How does an antibody grip a mostly helical surface where charged side chains sit among small, oily ones? Burying a charge costs it its water, so a binder must supply polar partners while fitting closely against the nonpolar patches. The site belongs to a carrier domain-containing protein from Inquilinus limosus.

Target sequence: MSMSTPTKEQIQATAGGLLANLLGVEAKDIDPHASLFGGGFNSILAVQLAAQLTETLGFDVRPDVVLRSDSLDGLSAALAAQA

Starting antibody Fv: VH: EVQLQESGPSLVKPSQTLSLTCSVTGDSVTSDYWSWIRKFPGNKLEYMGYISPTGSTNYHPSLKSRISITRDTSKNQYYLQLNSVTTEDTATYYCASEGEYVWGAGTTVTVSS VL: DIVLTQSPATLSVTPGDSVSLSCRASQSINILLHWYQQKSHESPRLLIKYASKLESGIPSRFSGSGSGTDFTLSINSVETEDFGMYFCQQVLKDPLTFGGGTKLEIK

Predicted structure:
């Protein structure tokens, strides 16, 4: 079974877990459709999230892509389309 | 390697619509953020907007009422449409890949009667 | 809009000189700044991304530093092919913006 191209759902699960860790919350508490920028998420965390996603997903995730995303769902859709 | 090439008219009359094409090779137009940037006489650069991998767009607020960026995935091209041009739109227009940081060669458009 | 102010507007040097070009942001942009070079009749070429990461294929005499609001592009021992325009670009938020440029020219 080849998993060389992650699905949007796989990306979202990965990104949700990393985001929850960075924010100090549980992954289940992340609403993927809620605004990404509000409760403590900022440009510093966006750079960190991009780096962690790059390492975990195995393709380049730029901070500017994270910064342009309104929600976890939007970020996951953008990354899936790039993959 | 990604390559981009702008094409379109070099002269447009005031009040007309400026339409430019960016032809992309070496990558899919759905695999990146693709932008239009223009350089005015006097070397001022303006980021006009982009089209995202999902097809969503974002435009400079000063252009939002008259700009459109679209794409054709079957031709691997994306487009700039700028309505109601004036002489102040005279510039060199570039298309660019955001992820590869590659710019096209640029096309100079003069808006004149 | 985030304003980027580049100084000096023009920098006249002799090949072999070492120089620094300044870019100052109107608000903090973290490390979200790129440096481009544009020579006459050419498209811009990326030199430095994210304030300090040298792009592949760019000579090591180029380096970038800074974070927040103050950024510097350094060229150690300028070569004749380095003359041209230099622009910084912020990539923190839309609309993305460029500095006004620094012209590096031969003395």
């Amino acid at each position: 079974m080849s998993m060389s191209t992650p699905t949007k759902e796989q990306i979202q699960a990965t990104a949700g877990g990393l985001l929850a860790n960075l924010l100090g919350v549980e992954a289940k508490d992340i609403d993927p459709h809620a605004s990404l920028f509000g409760g403590g998420f900022n440009s510093i965390l966006a750079v960190q999230l991009a780096a962690q996603l790059t390492e975990t997903l195995g393709f380049d995730v730029r901070p500017d892509v994270v910064l342009r995303s309104d929600s976890l769902d939007g970020l996951s859709a953008a990354l899936a389309a790039q993959a | 390697e990604v390559q981009l090439q702008e094409s379109g008219p070099s002269l447009v009359k005031p009040s007309q619509t400026l339409s430019l094409t960016c032809s992309v090779t070496g990558d899919s137009v759905t695999s990146d953020y693709w932008s239009w940037i223009r350089k005015f006489p006097g070397n001022k650069l303006e980021y006009m907007g982009y089209i995202s991998p999902t097809g969503s767009t974002n435009y400079h607020p000063s252009l939002k009422s008259r700009i459109s960026i679209t794409r054709d995935t079957s031709k691997n091209q994306y487009y700039l449409q700028l309505n109601s041009v004036t002489t102040e739109d005279t510039a060199t227009y570039y298309c660019a890949s955001e992820g590869e940081y590659v710019w096209g060669a640029g096309t100079t458009v003069t808006v004149s009667s | 809009d985030i304003v980027l102010t580049q100084s000096p507007a023009t920098l006249s040097v002799t090949p072999g000189d070492s120089v620094s070009l300044s870019c100052r942001a109107s608000q903090s942009i973290n490390i979200l700044l790129h440096w481009y070079q544009q020579k006459s009749h050419e498209s811009p070429r990326l030199l430095i991304k994210y304030a300090s990461k040298l792009e592949s294929g760019i000579p090591s005499r180029f380096s970038g530093s800074g974070s927040g609001t103050d950024f510097t592009l350094s060229i150690n021992s300028v070569e004749t092919e380095d003359f041209g325009m230099y622009f910084c670009q912020q990539v923190l938020k839309d609309p993305l913006t460029f500095g006004g440029g620094t012209k590096l020219e031969i003395k």

Numbering runs sequentially along each chain. All structures and outcomes here are computed, and none has been confirmed by experiment. Each candidate is built on the incumbent, the best design so far, and compared with it.

Problem: What does heavy-chain Y33→L + Y50→S with light-chain N30→L do to the starting design?

Solution: It is predicted to diminish binding sharply. Heavy-chain Y33 lies against target V65 and R68, heavy-chain Y50 against R68, and light-chain N30 grazes target S43, I44 and V47. The candidate has no reliable placement on the target. Losing the aromatic rings around the arginine is a plausible cause.

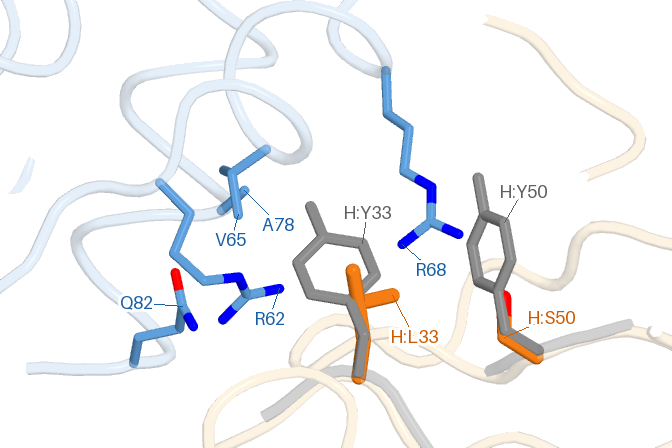
Heavy-chain Y33→L + Y50→S near target V65 and R68, with old side chains gray, new ones orange and target residues blue. Throughout, dashed lines are the polar contacts of just the one model drawn; the text counts only contacts that most of the models share.

Problem: How about heavy-chain Y50→F with light-chain L92→M + D94→N?

Solution: Predicted binding drops steeply, and the pose becomes uncertain. In the incumbent, light-chain L92 touches target L67 and light-chain D94 forms a salt bridge with target R68. Asparagine lacks that charge and phenylalanine lacks Y50's hydroxyl, so R68 may be poorly accommodated, though no substitution is isolated.

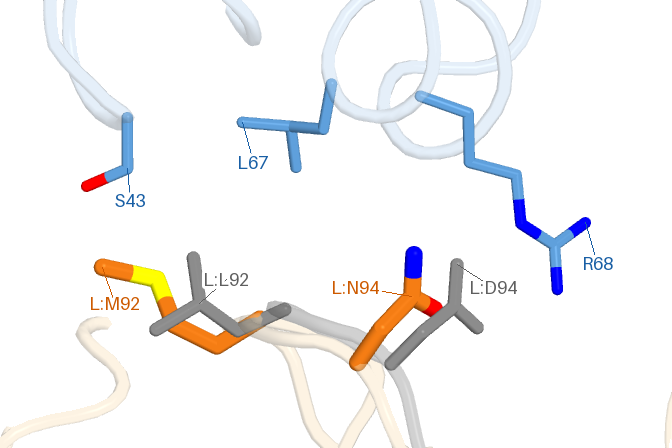
Light-chain L92→M + D94→N beside target S43, L67 and R68.

Problem: What follows from heavy-chain T30→K + E98→Y with light-chain L32→W?

Solution: A large loss of binding is predicted, with no dependable pose. Heavy-chain T30 only brushes target A81, but heavy-chain E98 pairs with target R68 and light-chain L32 rests on target P63. Removing the acid could matter, as could crowding the proline with tryptophan.

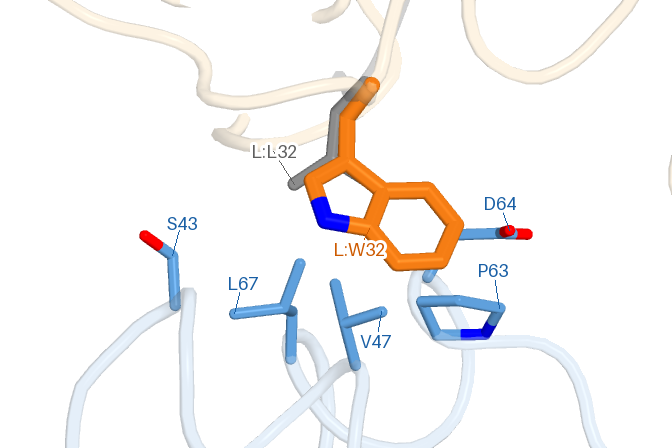
Light-chain L32→W near target P63, D64 and L67.

Problem: Where does heavy-chain S56→K with light-chain L92→I lead?

Solution: The pair is predicted to boost binding and becomes the incumbent. In CDR-H2, S56 has no lasting target contact, whereas the longer, positive K56 forms a salt bridge with target D70. In CDR-L3, I92 settles against target S43 instead of L67. The new charge pair is an appealing explanation, but either substitution could contribute.

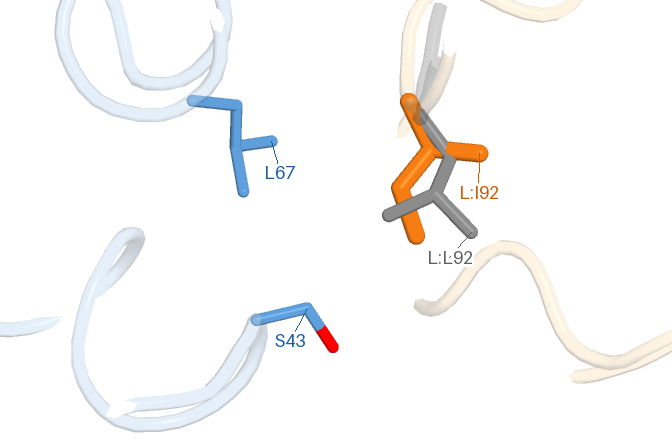
Light-chain L92→I with target S43 and L67.

Problem: What is the effect of heavy-chain Y33→Q with light-chain N30→I?

Solution: Expected binding falls a long way, and no trustworthy pose emerges. Flexible, polar glutamine probably cannot replace the broad face that Y33 presents to target V65 and R68. Isoleucine's part, at the edge near target I44, is unresolved.

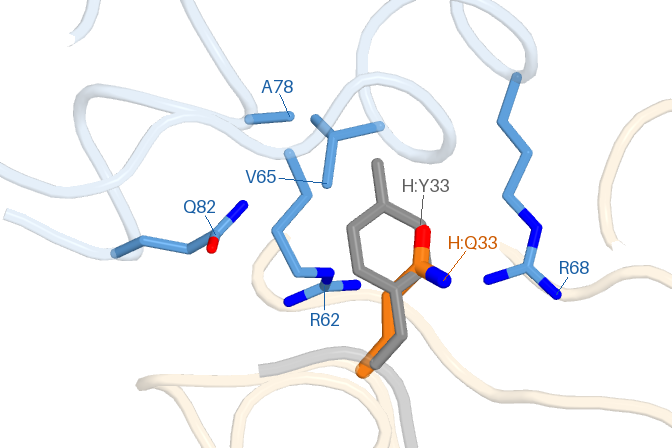
Heavy-chain Y33→Q near target V65 and R68.

Problem: How does heavy-chain P53→F with light-chain N30→T fare?

Solution: It is predicted to diminish binding. Heavy-chain P53 touches target Q82, and F53 reaches V65, A78 and A81 as well. Light-chain T30 stays as peripheral as asparagine, while light-chain L32 gains target V47. However, heavy-chain T54 leaves target A77, and target D64 loses both its hydrogen bond from light-chain Y50 and its packing with light-chain V91. The larger ring may shift the antibody, buying local contact at a cost elsewhere.

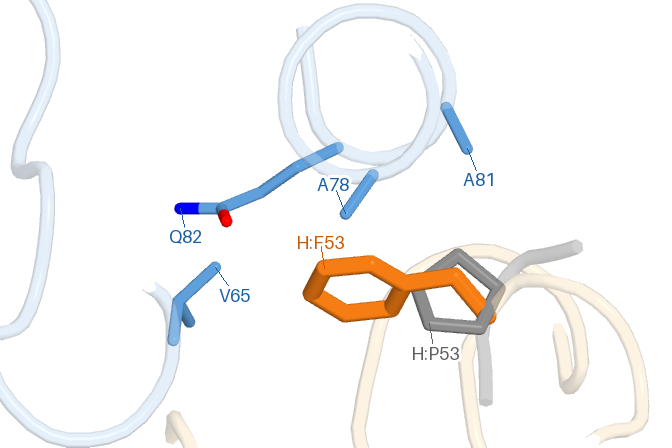
Heavy-chain P53→F with target V65, A78, A81 and Q82.

Problem: What happens with heavy-chain Y33→F + E98→G?

Solution: Binding is predicted to be much weaker, and the complex is poorly defined. Phenylalanine keeps the ring that meets target V65 and R68 but drops its hydroxyl. E98 only skims target R62 and R68 in this incumbent, yet glycine removes a nearby countercharge and may loosen CDR-H3.

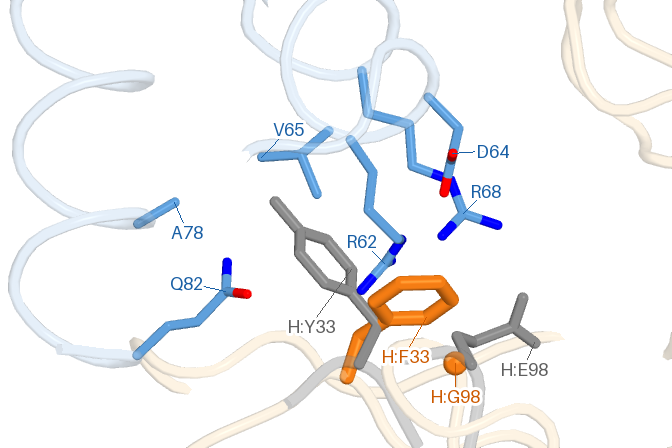
Heavy-chain Y33→F + E98→G near target R62, V65 and R68.

Problem: And heavy-chain Y33→F with light-chain I31→F?

Solution: This too is predicted to diminish binding greatly, leaving no credible pose. Light-chain I31 hardly touches target V47, though a bulkier ring there might not fit. With E98 intact this time, suspicion grows that Y33's hydroxyl matters, although the contacts show no role for it.

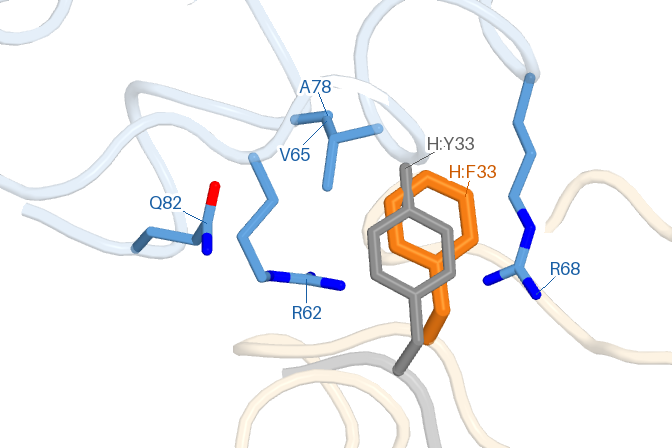
Heavy-chain Y33→F beside target V65, R68 and Q82.

Problem: What comes of heavy-chain T30→S + Y33→N?

Solution: Modelled binding declines severely. Here a pose survives to be examined: S30 brushes target A81 just as threonine does, but N33 gives up the packing on target V65 and R68, merely grazing R62 and R68. Heavy-chain P53 slips from target Q82 to A81, and heavy-chain T54 loses A77. Asparagine seems too small to fill tyrosine's place.

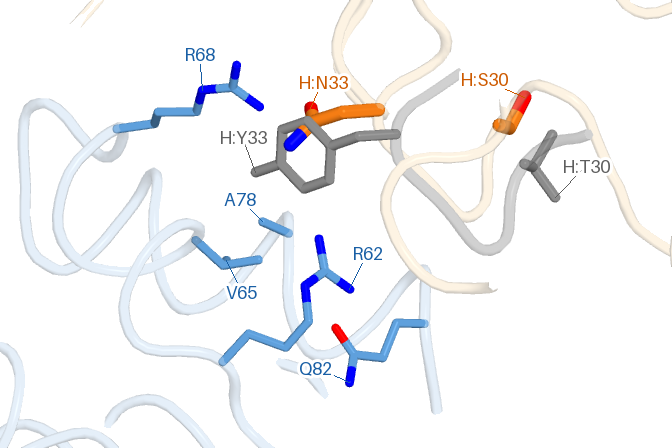
Heavy-chain T30→S + Y33→N, with target R62, V65 and R68.

Problem: What does heavy-chain Y33→F + E98→Y bring?

Solution: It brings a heavy predicted loss and no settled pose. Aromatic bulk at position 98, near target R62 and R68, does not rescue F33. Since F33 never appears alone, its share of the damage remains uncertain.

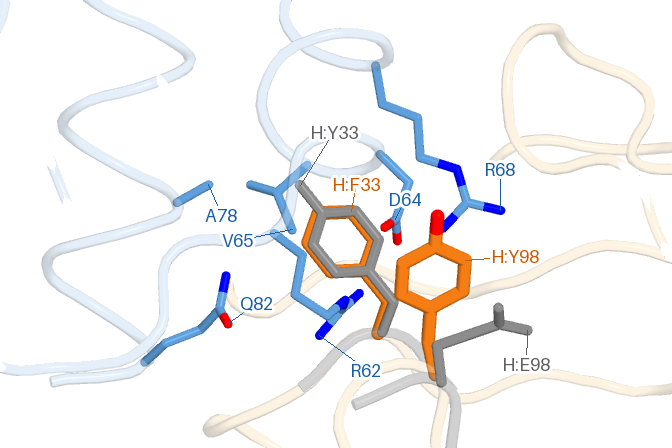
Heavy-chain Y33→F + E98→Y near target R62, D64 and R68.

Problem: How does heavy-chain Y50→L + E98→F compare?

Solution: The pair is predicted to diminish binding drastically, and its placement is unreliable. Y50 rests against target R68, with E98 close by. Their nonpolar replacements offer no hydrogen bonds or countercharge, which would plausibly make the arginine costly to bury.

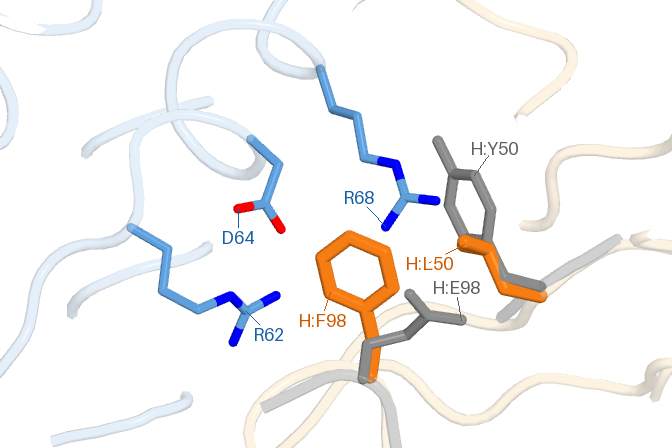
Heavy-chain Y50→L + E98→F near target R62, D64 and R68.

Problem: What results from light-chain V91→I + L96→Y?

Solution: These CDR-L3 substitutions are predicted to boost binding greatly, and both are carried forward. I91 sits against target D64, as valine does. L96 scarcely reaches target R68, but Y96 both packs against it and hydrogen-bonds to it. Tyrosine suits arginine, offering a ring for the flat, charged group to lean on and a hydroxyl to accept a hydrogen bond.

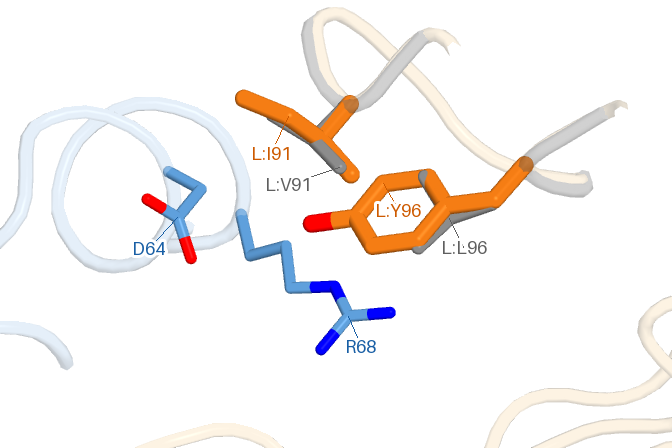
Light-chain V91→I + L96→Y with target D64 and R68.

Problem: What about light-chain S52→N + K93→Q?

Solution: Predicted binding is essentially unchanged, so the incumbent stays. Neither position makes a persistent target contact before or after, which probably explains the tolerance.

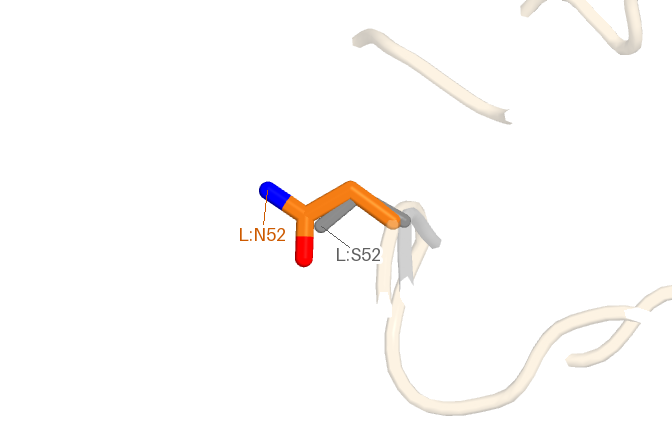
Light-chain S52→N, with no target residue close enough to be drawn.

Problem: What does light-chain S52→N + I91→V do?

Solution: Expected binding holds level, and the incumbent keeps S52 and I91. Position 52 stays clear of the target, and either branched residue at 91 lies against target D64. Because restoring valine makes little difference, Y96 probably supplies most of the earlier gain.

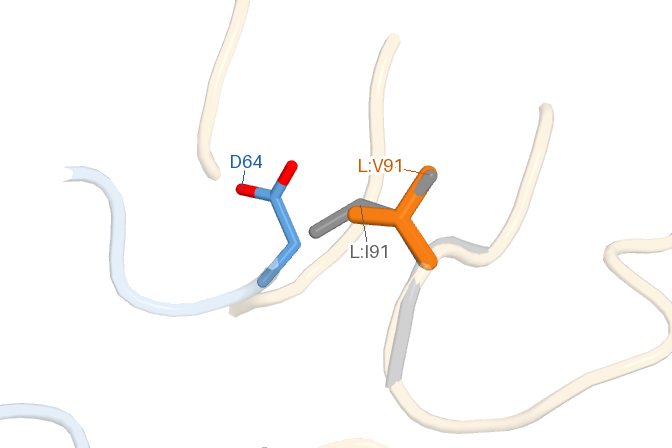
Light-chain I91→V beside target D64.

Problem: What is the outcome of heavy-chain N58→D with light-chain N30→L + E55→L?

Solution: The combination is predicted to boost binding and takes over as incumbent. Where light-chain N30 only grazes the target, L30 packs against S43 and I44, and light-chain I92 gains target L67. Positions 58 and 55 have no stable target contact either way. Leucine meeting an oily patch is the likeliest explanation, though it is not isolated. L30 also appears in the first candidate, whose loss therefore more likely reflects its tyrosine substitutions.

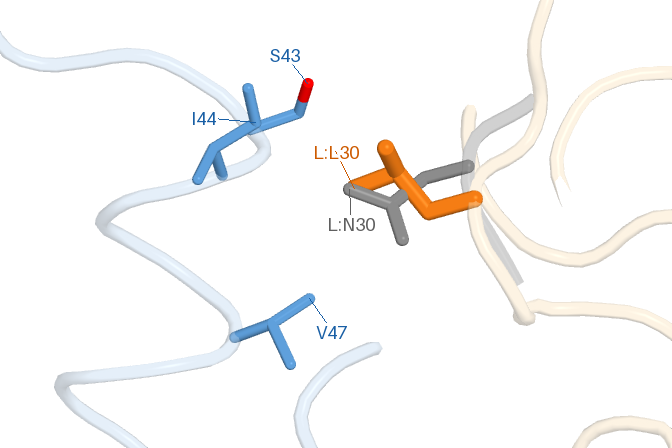
Light-chain N30→L with target S43, I44 and V47.

That incumbent is the best design overall, with a confidently modelled interface and far stronger predicted binding than the start. It carries heavy-chain S56→K + N58→D and light-chain N30→L + E55→L + V91→I + L92→I + L96→Y.

Final sequence: VH: EVQLQESGPSLVKPSQTLSLTCSVTGDSVTSDYWSWIRKFPGNKLEYMGYISPTGKTDYHPSLKSRISITRDTSKNQYYLQLNSVTTEDTATYYCASEGEYVWGAGTTVTVSS VL: DIVLTQSPATLSVTPGDSVSLSCRASQSILILLHWYQQKSHESPRLLIKYASKLLSGIPSRFSGSGSGTDFTLSINSVETEDFGMYFCQQIIKDPYTFGGGTKLEIK

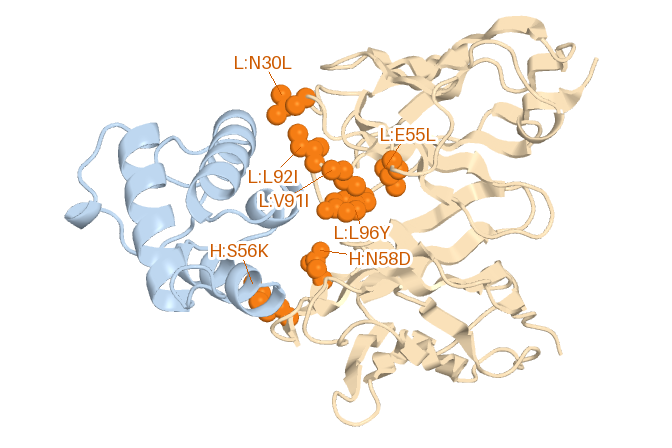
The whole final complex, with the target pale blue, the binder pale orange and side chains that differ from the start as orange spheres.

Above all, the predictions favor surrounding target R68 with tyrosines and acids. Heavy-chain Y33 and Y50 pack against it, heavy-chain Y47 hydrogen-bonds to it, and light-chain Y96 does both. Heavy-chain E98 and light-chain D94 supply salt bridges, although E98 also lies near the like charge of target D64.

Around that center, they favor a positive side chain at heavy-chain 56 for target D70, and light-chain Y50 to hydrogen-bond with D64 and cover P63. Aliphatic residues suit light-chain 30, 32, 91 and 92, facing target S43, I44, P63, D64 and L67. Compact heavy-chain P53 and T54 suit target Q82 and A77.

The predictions disfavor replacing heavy-chain Y33 or Y50, removing the acids beside R68, and putting large rings at heavy-chain 53 or light-chain 31 and 32. Each warning comes from combined substitutions, with the most repeated evidence at heavy-chain Y33 and E98.